# Editing a nanobody against a CHRD domain-containing protein

The target is a CHRD domain-containing protein from an Alphaproteobacteria bacterium.

Target sequence: MRQTALALGILACGLASGCMPMQMGSVNLGGTLNGASEVPPTRSVGTGSASAVLTSQIRTLTYTVQYSGLTGPATAAHFHCPADPGANAGVAVPINGNLASPIQGSATLGDSQIQDFLNNKCYVNIHTQAYPGGEIRGQMMRMQ

Starting nanobody, numbered sequentially along the chain: EVQLVESGGGLVQAGGSLRLSCVASGITISDNELAWYRQPPGNERDWVATIYGSDTKYADSVKGRFTVSRDNAKNTLYLQMNSLEPEDTATYYCWDYNSEIWGQGTLVTVSS

Structure prediction before any mutation:
């Protein structure tokens, strides 16, 4: 019975990368959330971090958002696209369910949302009672 | 142009019930995430409840007493308020997270 070591058969990217072929459709995204990144900026001392995996072949974004130090309980959280840092966009992906840290979830994306995430045009933010427009925000940036 | 118009406020005795309505135009309620806020006299606006699709969230102070819902055919958001307490006295606003538009508010007064 012959071993199929053809996982190394991604010979073009090669032995140098060691990549598995099944991960070619996955993109890692990350961001740091703070009040200074909101528009308009907030004086919140809250901070957060977000990570997500975009699997374009199945149109799925899987995410985790951690935060601490907010002025009160989170009332909503969203991914907004398309926007660069310093600009606002409408809600692209609402974050459903429990908003206590850590927030974990997934969403099915449309084609334009996938492109926005791939182009670093999406941010995540967390809303609170004191900041109905958003308390802390972070741009979601491709890590690969 | 987005407009949100609240109604159904009034004077009610403690322990009573009211249902508030927020009629929307310029948006489709089923596509948007919406919330109820309230502003007690002389205070900041407080978050009450949020709805998106079948997902609902409530402030701890109203859990079990208040229910947010919608009627997509009437493009209307509702807040059912039961077991009202004097601390529930406020002007109630609806808020659309997508357009960031407030309604004009409807006053609820709960007498003891």
């Amino acid at each position: 019975m012959r071993q199929t070591a053809l996982a190394l058969g991604i010979l073009a990217c090669g032995l140098a990368s060691g990549c598995m072929p099944m991960q070619m459709g996955s993109v890692n995204l990350g961001g740091t959330l703070n009040g200074a990144s909101e528009v308009p900026p907030t004086r919140s001392v809250g901070t957060g971090s977000a990570s997500a995996v975009l699997t374009s072949q199945i149109r799925t974004l899987t995410y985790t958002v951690q935060y601490s130090g907010l002025t009160g309980p989170a009332t909503a959280a969203h991914f907004h696209c398309p926007a660069d840092p310093g600009a606002n966009a409408g809600v692209a992906v609402p974050i459903n369910g429990n908003l206590a840290s850590p927030i974990q979830g997934s969403a099915t994306l449309g084609d334009s949302q996938i492109q926005d995430f791939l182009n670093n045009k999406c941010y995540v933010n967390i809303h609170t009672q004191a900041y109905p427009g958003g308390e802390i925000r972070g741009q979601m940036m491709r890590m690969q | 142009e987005v407009q949100l118009v609240e109604s159904g406020g009034g004077l009610v005795q403690a322990g009573g019930s009211l249902r508030l309505s927020c009629v929307a135009s310029g948006i489709t309620i089923s596509d948007n995430e919406l919330a109820w806020y309230r502003q007690p006299p002389g205070n900041e606006r407080d978050w009450v409840a949020t709805i998106y699709g079948s997902d609902t969230k409530y402030a701890d102070s109203v859990k079990g007493r208040f229910t947010v819902s919608r009627d997509n055919a009437k493009n209307t958001l509702y807040l059912q308020m039961n077991s009202l307490e004097p601390e529930d006295t406020a002007t109630y606003y609806c808020w659309d997270y997508n357009s960031e538009i407030w309604g004009q508010g409807t006053l609820v007064t709960v007498s003891s």

All structures and binding effects described here are computed, and would need confirming by experiment.

## 1. Y52->D and W95->M

Predicted binding strength for the variant with Y52->D in CDR2 and W95->M in CDR3 is lower than for the starting design. Both edits remove an aromatic ring, and one adds a negative charge. Neither design can be placed reliably on the target, so contacts cannot explain the loss. The starting design remains the baseline.

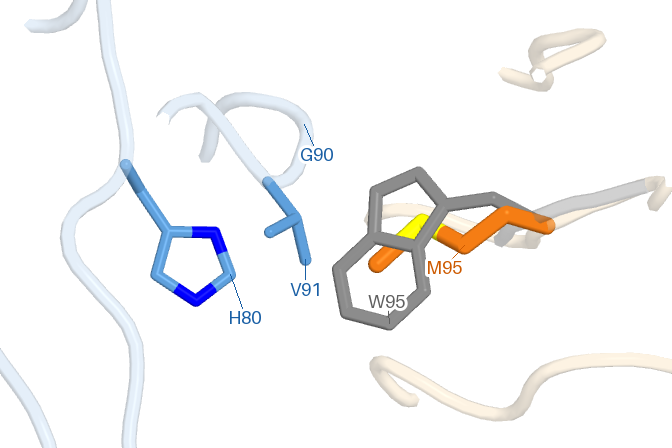
W95->M near target H80, G90 and V91, with the old binder laid onto the new pose, the old side chain gray, the new one orange and target residues blue. These views use one predicted model apiece and draw its polar contacts as dashes; some don't hold up in repeat predictions, and the text doesn't count them.

## 2. Y97->W

The Y97->W edit in CDR3 seems to hurt predicted binding. Tryptophan is larger than tyrosine and lacks its hydroxyl, but the binding mode is uncertain both before and after, which leaves the cause open. The baseline keeps Y97.

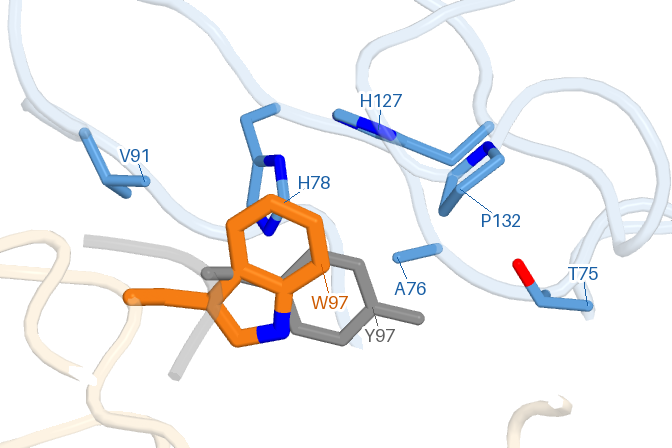
Y97->W with target T75, A76, H78, V91, H127 and P132.

## 3. D55->Y and K57->R

Together, the CDR2 edits D55->Y and K57->R are predicted to enhance affinity, and both enter the baseline. A well-defined complex now emerges. Binder Y55 rests against target N96, while binder R57 hydrogen-bonds to the backbone of target I95 and G97 and lies against L99. Arginine plausibly suits this loop because its guanidinium group can bridge backbone carbonyls while its stem covers a leucine. This step alone cannot divide the credit.

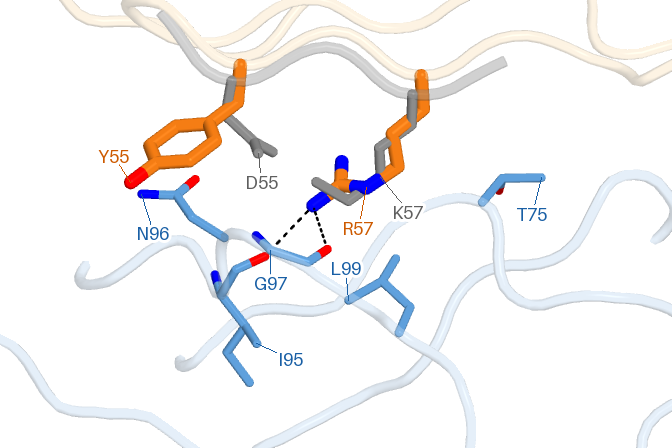
K57->R and D55->Y with target T75, I95, N96, G97 and L99.

## 4. R57->S

With R57->S, modelled binding is far weaker than for the baseline. The arginine's links to target I95, G97 and L99 give way to an uncertain pose, probably because serine is too short to reach the loop. Y55 is evidently not enough to hold this design in place, and R57 stays.

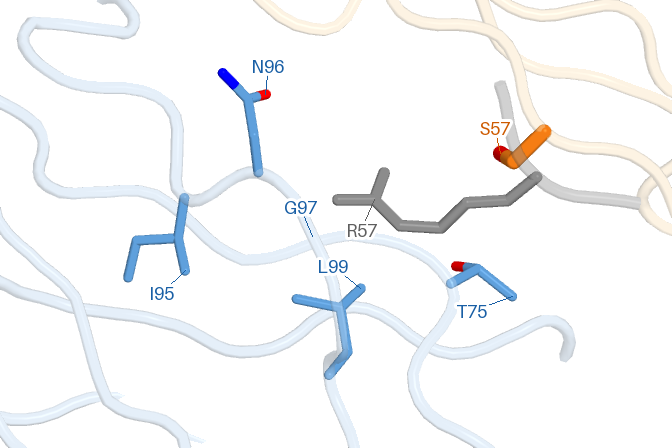
R57->S with target T75, I95, N96, G97 and L99.

## 5. Y97->K and E100->G

Combining Y97->K and E100->G in CDR3 appears to hurt predicted binding badly. In the baseline, binder Y97 sits on the target's strand residues A76, H78 and H127, whereas binder E100 only grazes target G133. The variant has no dependable pose. Replacing a well-seated ring with a flexible cation is a plausible cause, but glycine may also loosen CDR3. Neither edit is kept.

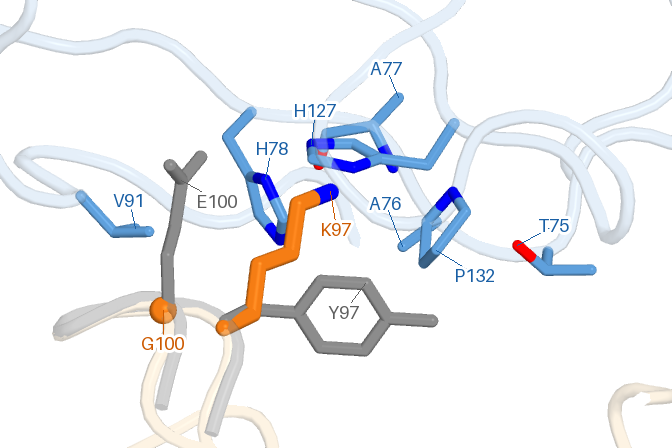
Y97->K and E100->G, laid onto the earlier design's pose, with target T75, A76, A77, H78, V91, H127 and P132.

## 6. Y52->S

Y52->S is computed to be strongly affinity-enhancing and joins the baseline. The tyrosine lay against target P94 and N96; the serine instead forms a hydrogen bond with N96. Nearby, binder Y55 gains contact with target G97. A small hydroxyl side chain seems to complement the asparagine while leaving CDR2 room to settle against the target loop.

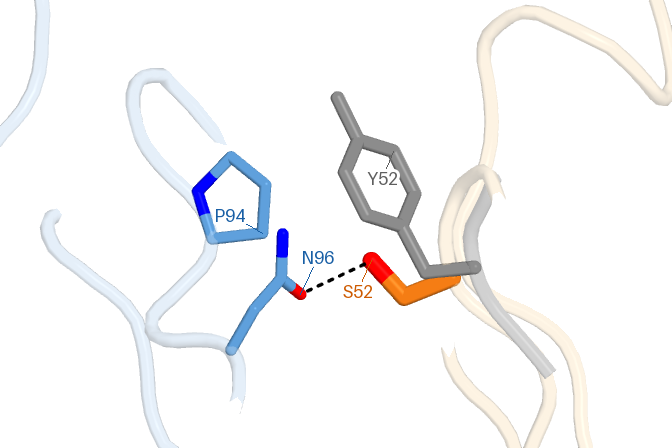
Y52->S with target P94 and N96.

## 7. R57->W

The R57->W variant is expected to bind more weakly than the baseline. Tryptophan still meets target L99, and adds contact with N96 and a hydrogen bond to the backbone of T75. However, the bonds to the backbone of target I95 and G97 disappear, and binder Y55 no longer rests on G97. Bulk apparently cannot replace arginine's bonding to this loop, so R57 is retained.

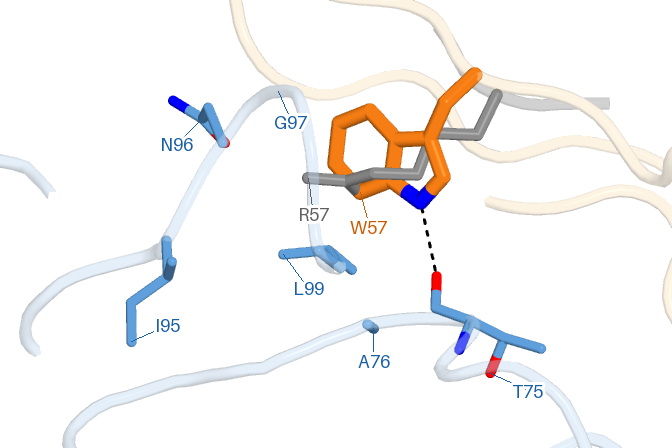
R57->W with target T75, A76, I95, N96, G97 and L99.

## 8. E100->I

The E100->I edit seems to hurt modelled binding and is set aside. The glutamate brushes target G133, and the isoleucine brushes target N88 instead. Such marginal contacts explain little. The position may prefer a charged side chain, or a branched one may disturb the shape of CDR3.

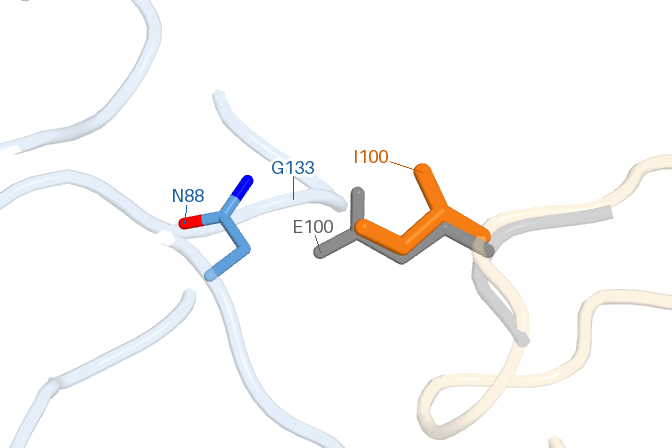
E100->I with target N88 and G133.

## 9. T50->S

The predictions class T50->S, in CDR2, as affinity-enhancing, and it is carried forward. The edit removes a methyl group and keeps the hydroxyl. Both residues make only glancing contact with target T75, so the contacts do not account for the gain.

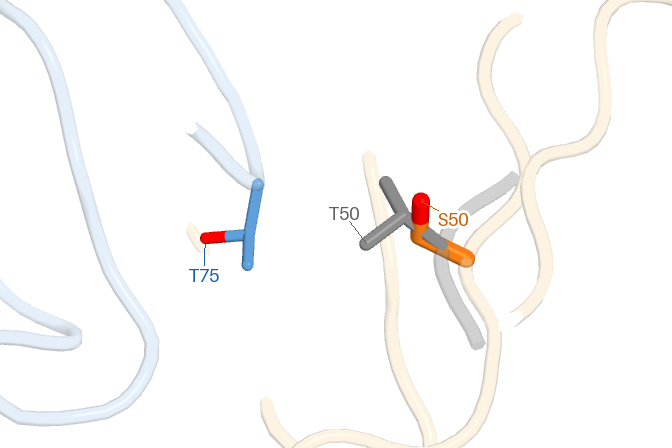
T50->S with target T75.

## 10. S52->G and Y97->N

Predicted binding strength with S52->G and Y97->N falls far below the baseline, and the pose becomes unreliable. Glycine lacks the hydroxyl that bonded to target N96, and asparagine lacks the ring that covered target A76, H78 and H127. Either loss could be responsible, and both edits are dropped.

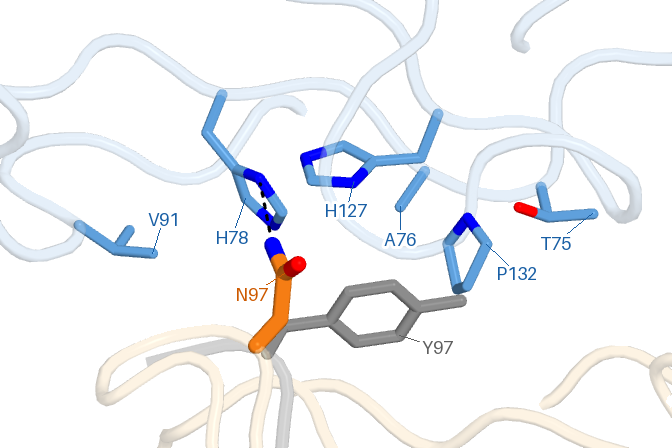
Y97->N with target T75, A76, H78, V91, H127 and P132.

## 11. E100->H

E100->H appears to do considerable harm to predicted binding. Histidine presses more fully against target G133 than glutamate does, but the hydrogen bond between binder S52 and target N96 is lost. A closer contact in CDR3 may therefore shift the nanobody at the expense of CDR2. The baseline keeps E100.

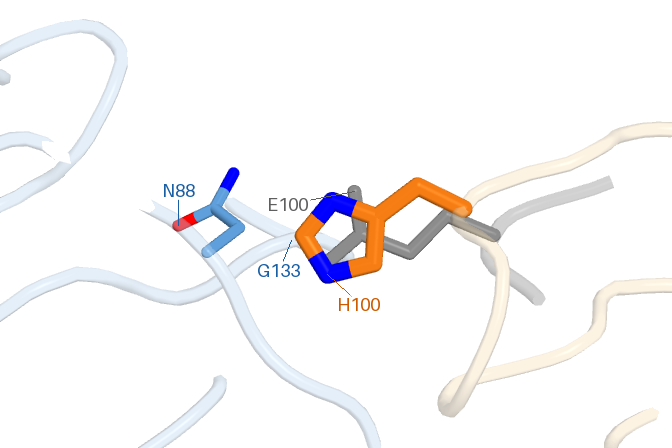
E100->H with target N88 and G133.

## 12. N32->D and N98->S

The pair N32->D in CDR1 and N98->S in CDR3 is predicted to raise affinity, and the variant becomes the baseline. Binder N32 had no lasting contact, and D32 only skims target V91. Binder N98 leaned on V91, whereas S98 sits against target G90 and hydrogen-bonds to the backbone of V91. A short hydroxyl side chain plausibly fits close to this glycine-containing loop, although neither edit is tested alone here.

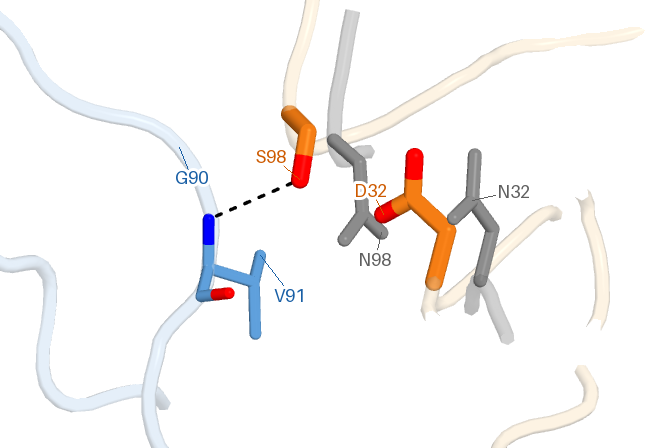
N98->S and N32->D with target G90 and V91.

## 13. Y55->M and Y97->L

With Y55->M and Y97->L, computed binding is much weaker than for the baseline, and no clear binding mode remains. In the baseline, binder Y55 covers target N96 and G97 and hydrogen-bonds to the G97 backbone, while binder Y97 covers target A76, H78 and H127. The replacements are hydrophobic but offer neither a flat ring nor a hydroxyl, which suggests that hydrophobicity alone is insufficient at one or both sites. Both tyrosines stay.

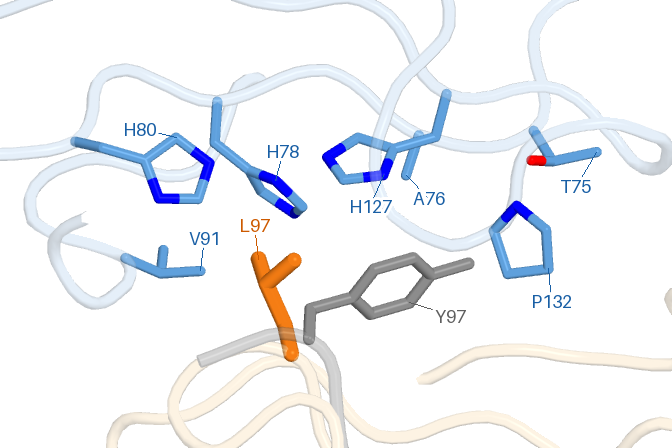
Y97->L, laid onto the earlier design's pose, with target T75, A76, H78, H80, V91, H127 and P132.

## 14. D32->R

The D32->R edit seems to do essentially nothing to predicted binding, and D32 stays in the baseline. The aspartate's faint contact with target V91 goes, and arginine finds no stable partner. Tolerance of a charge reversal suggests that this position contributes little. It also points, indirectly, to N98->S as the likelier source of the gain in step 12.

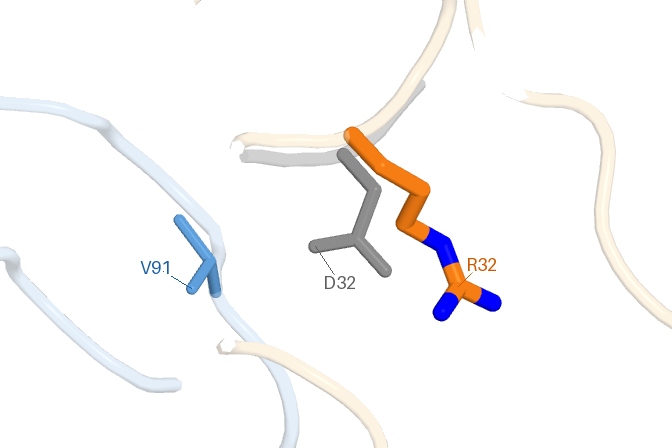
D32->R with target V91.

## 15. Y97->F and E100->L

Y97->F with E100->L is computed to be strongly affinity-reducing, and neither edit is adopted. Phenylalanine preserves the contacts with target A76, H78 and H127, and leucine grazes target N88 and G133 just as glutamate does. Elsewhere, binder framework residue W47 loses its packing against target Q129. The local contacts do not explain so large a drop. Steps 8 and 11 make the loss of E100 a suspect, but the missing tyrosine hydroxyl may also matter.

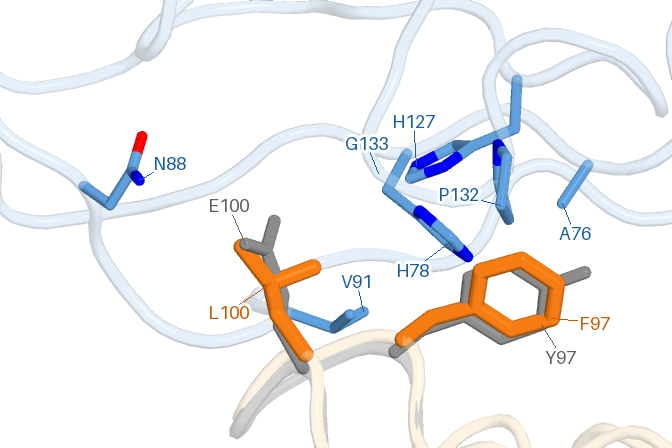
Y97->F and E100->L with target A76, H78, N88, V91, H127, P132 and G133.

## 16. R57->T

Modelled binding strength for R57->T is lower than for the baseline. Threonine makes no sustained contact, giving up the hydrogen bonds to target I95 and G97 and the contact with L99. Taken with serine and tryptophan, this suggests that the position needs both reach and suitably placed hydrogen-bond donors. R57 is kept.

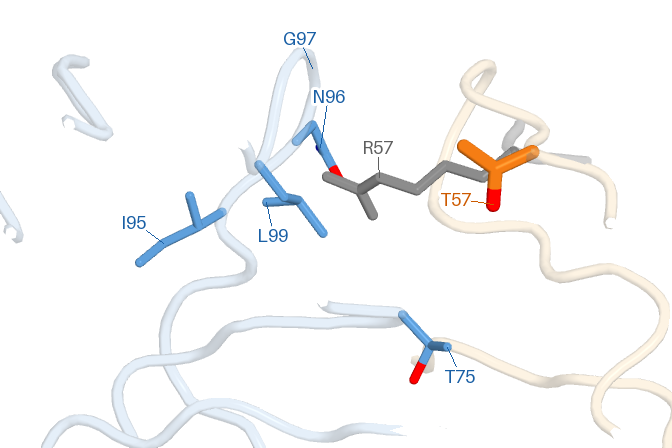
R57->T with target T75, I95, N96, G97 and L99.

## 17. S98->F and E100->T

The edits S98->F and E100->T seem to hurt predicted binding severely, and the variant cannot be placed with confidence. Phenylalanine may be too large where serine nestles against target G90, and its side chain cannot hydrogen-bond to the V91 backbone. Threonine also replaces the glutamate bordering target N88 and G133, so the blame cannot be assigned. The baseline is unchanged.

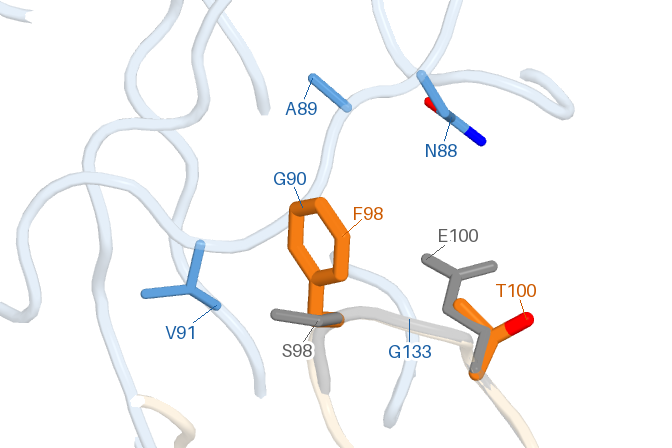
S98->F and E100->T, laid onto the earlier design's pose, with target N88, A89, G90, V91 and G133.

## What the target favors in a binder

The best design is the baseline established in step 12, carrying N32->D, T50->S, Y52->S, D55->Y, K57->R and N98->S. It is predicted to bind far better than the starting design, through a confidently modelled interface.

Final sequence: EVQLVESGGGLVQAGGSLRLSCVASGITISDDELAWYRQPPGNERDWVASISGSYTRYADSVKGRFTVSRDNAKNTLYLQMNSLEPEDTATYYCWDYSSEIWGQGTLVTVSS

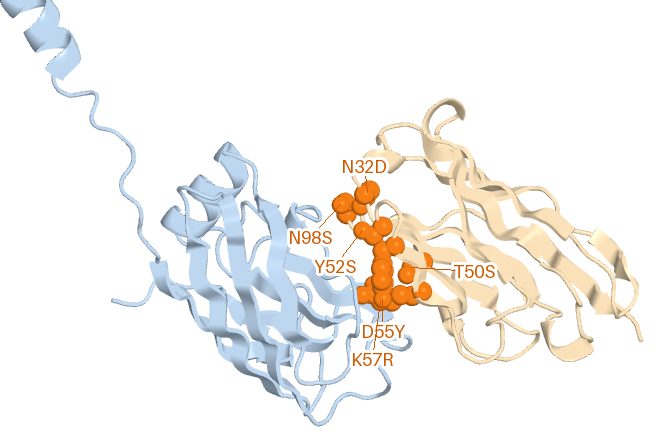
The whole final complex, with the target pale blue, the binder pale orange and the side chains that differ from the start as orange spheres.

Along the target loop from I95 to L99, the predictions favor a CDR2 that combines hydrogen bonding with close packing. Binder position 57 prefers arginine to reach the loop backbone, and position 52 prefers serine to tyrosine beside target N96. Y55 supplies a ring and a hydrogen bond, though it was never edited alone. Serine is also preferred to threonine at position 50, for unclear reasons.

In CDR3, the predictions favor keeping Y97 over target A76, H78 and H127, although most of its replacements came with another edit. A small polar residue at binder position 98 appears to suit target G90 and V91. E100 is worth preserving despite its slight contact, since every variant lacking it fared worse.

Unchanged residues complete the modelled interface. Binder E33 hydrogen-bonds to target H78, and binder D46 and W47 bond to and rest against target Q129, with W47 also meeting T75. Binder Y37, W95 and W102 form an aromatic cluster around target P132. None of these was edited alone, so their importance is inferred from the structure.

The predictions argue against short or bulky aromatic replacements for R57, a large ring at position 52, and hydrophobic residues or histidine at position 100. Binder position 32, by contrast, appears to accept either charge.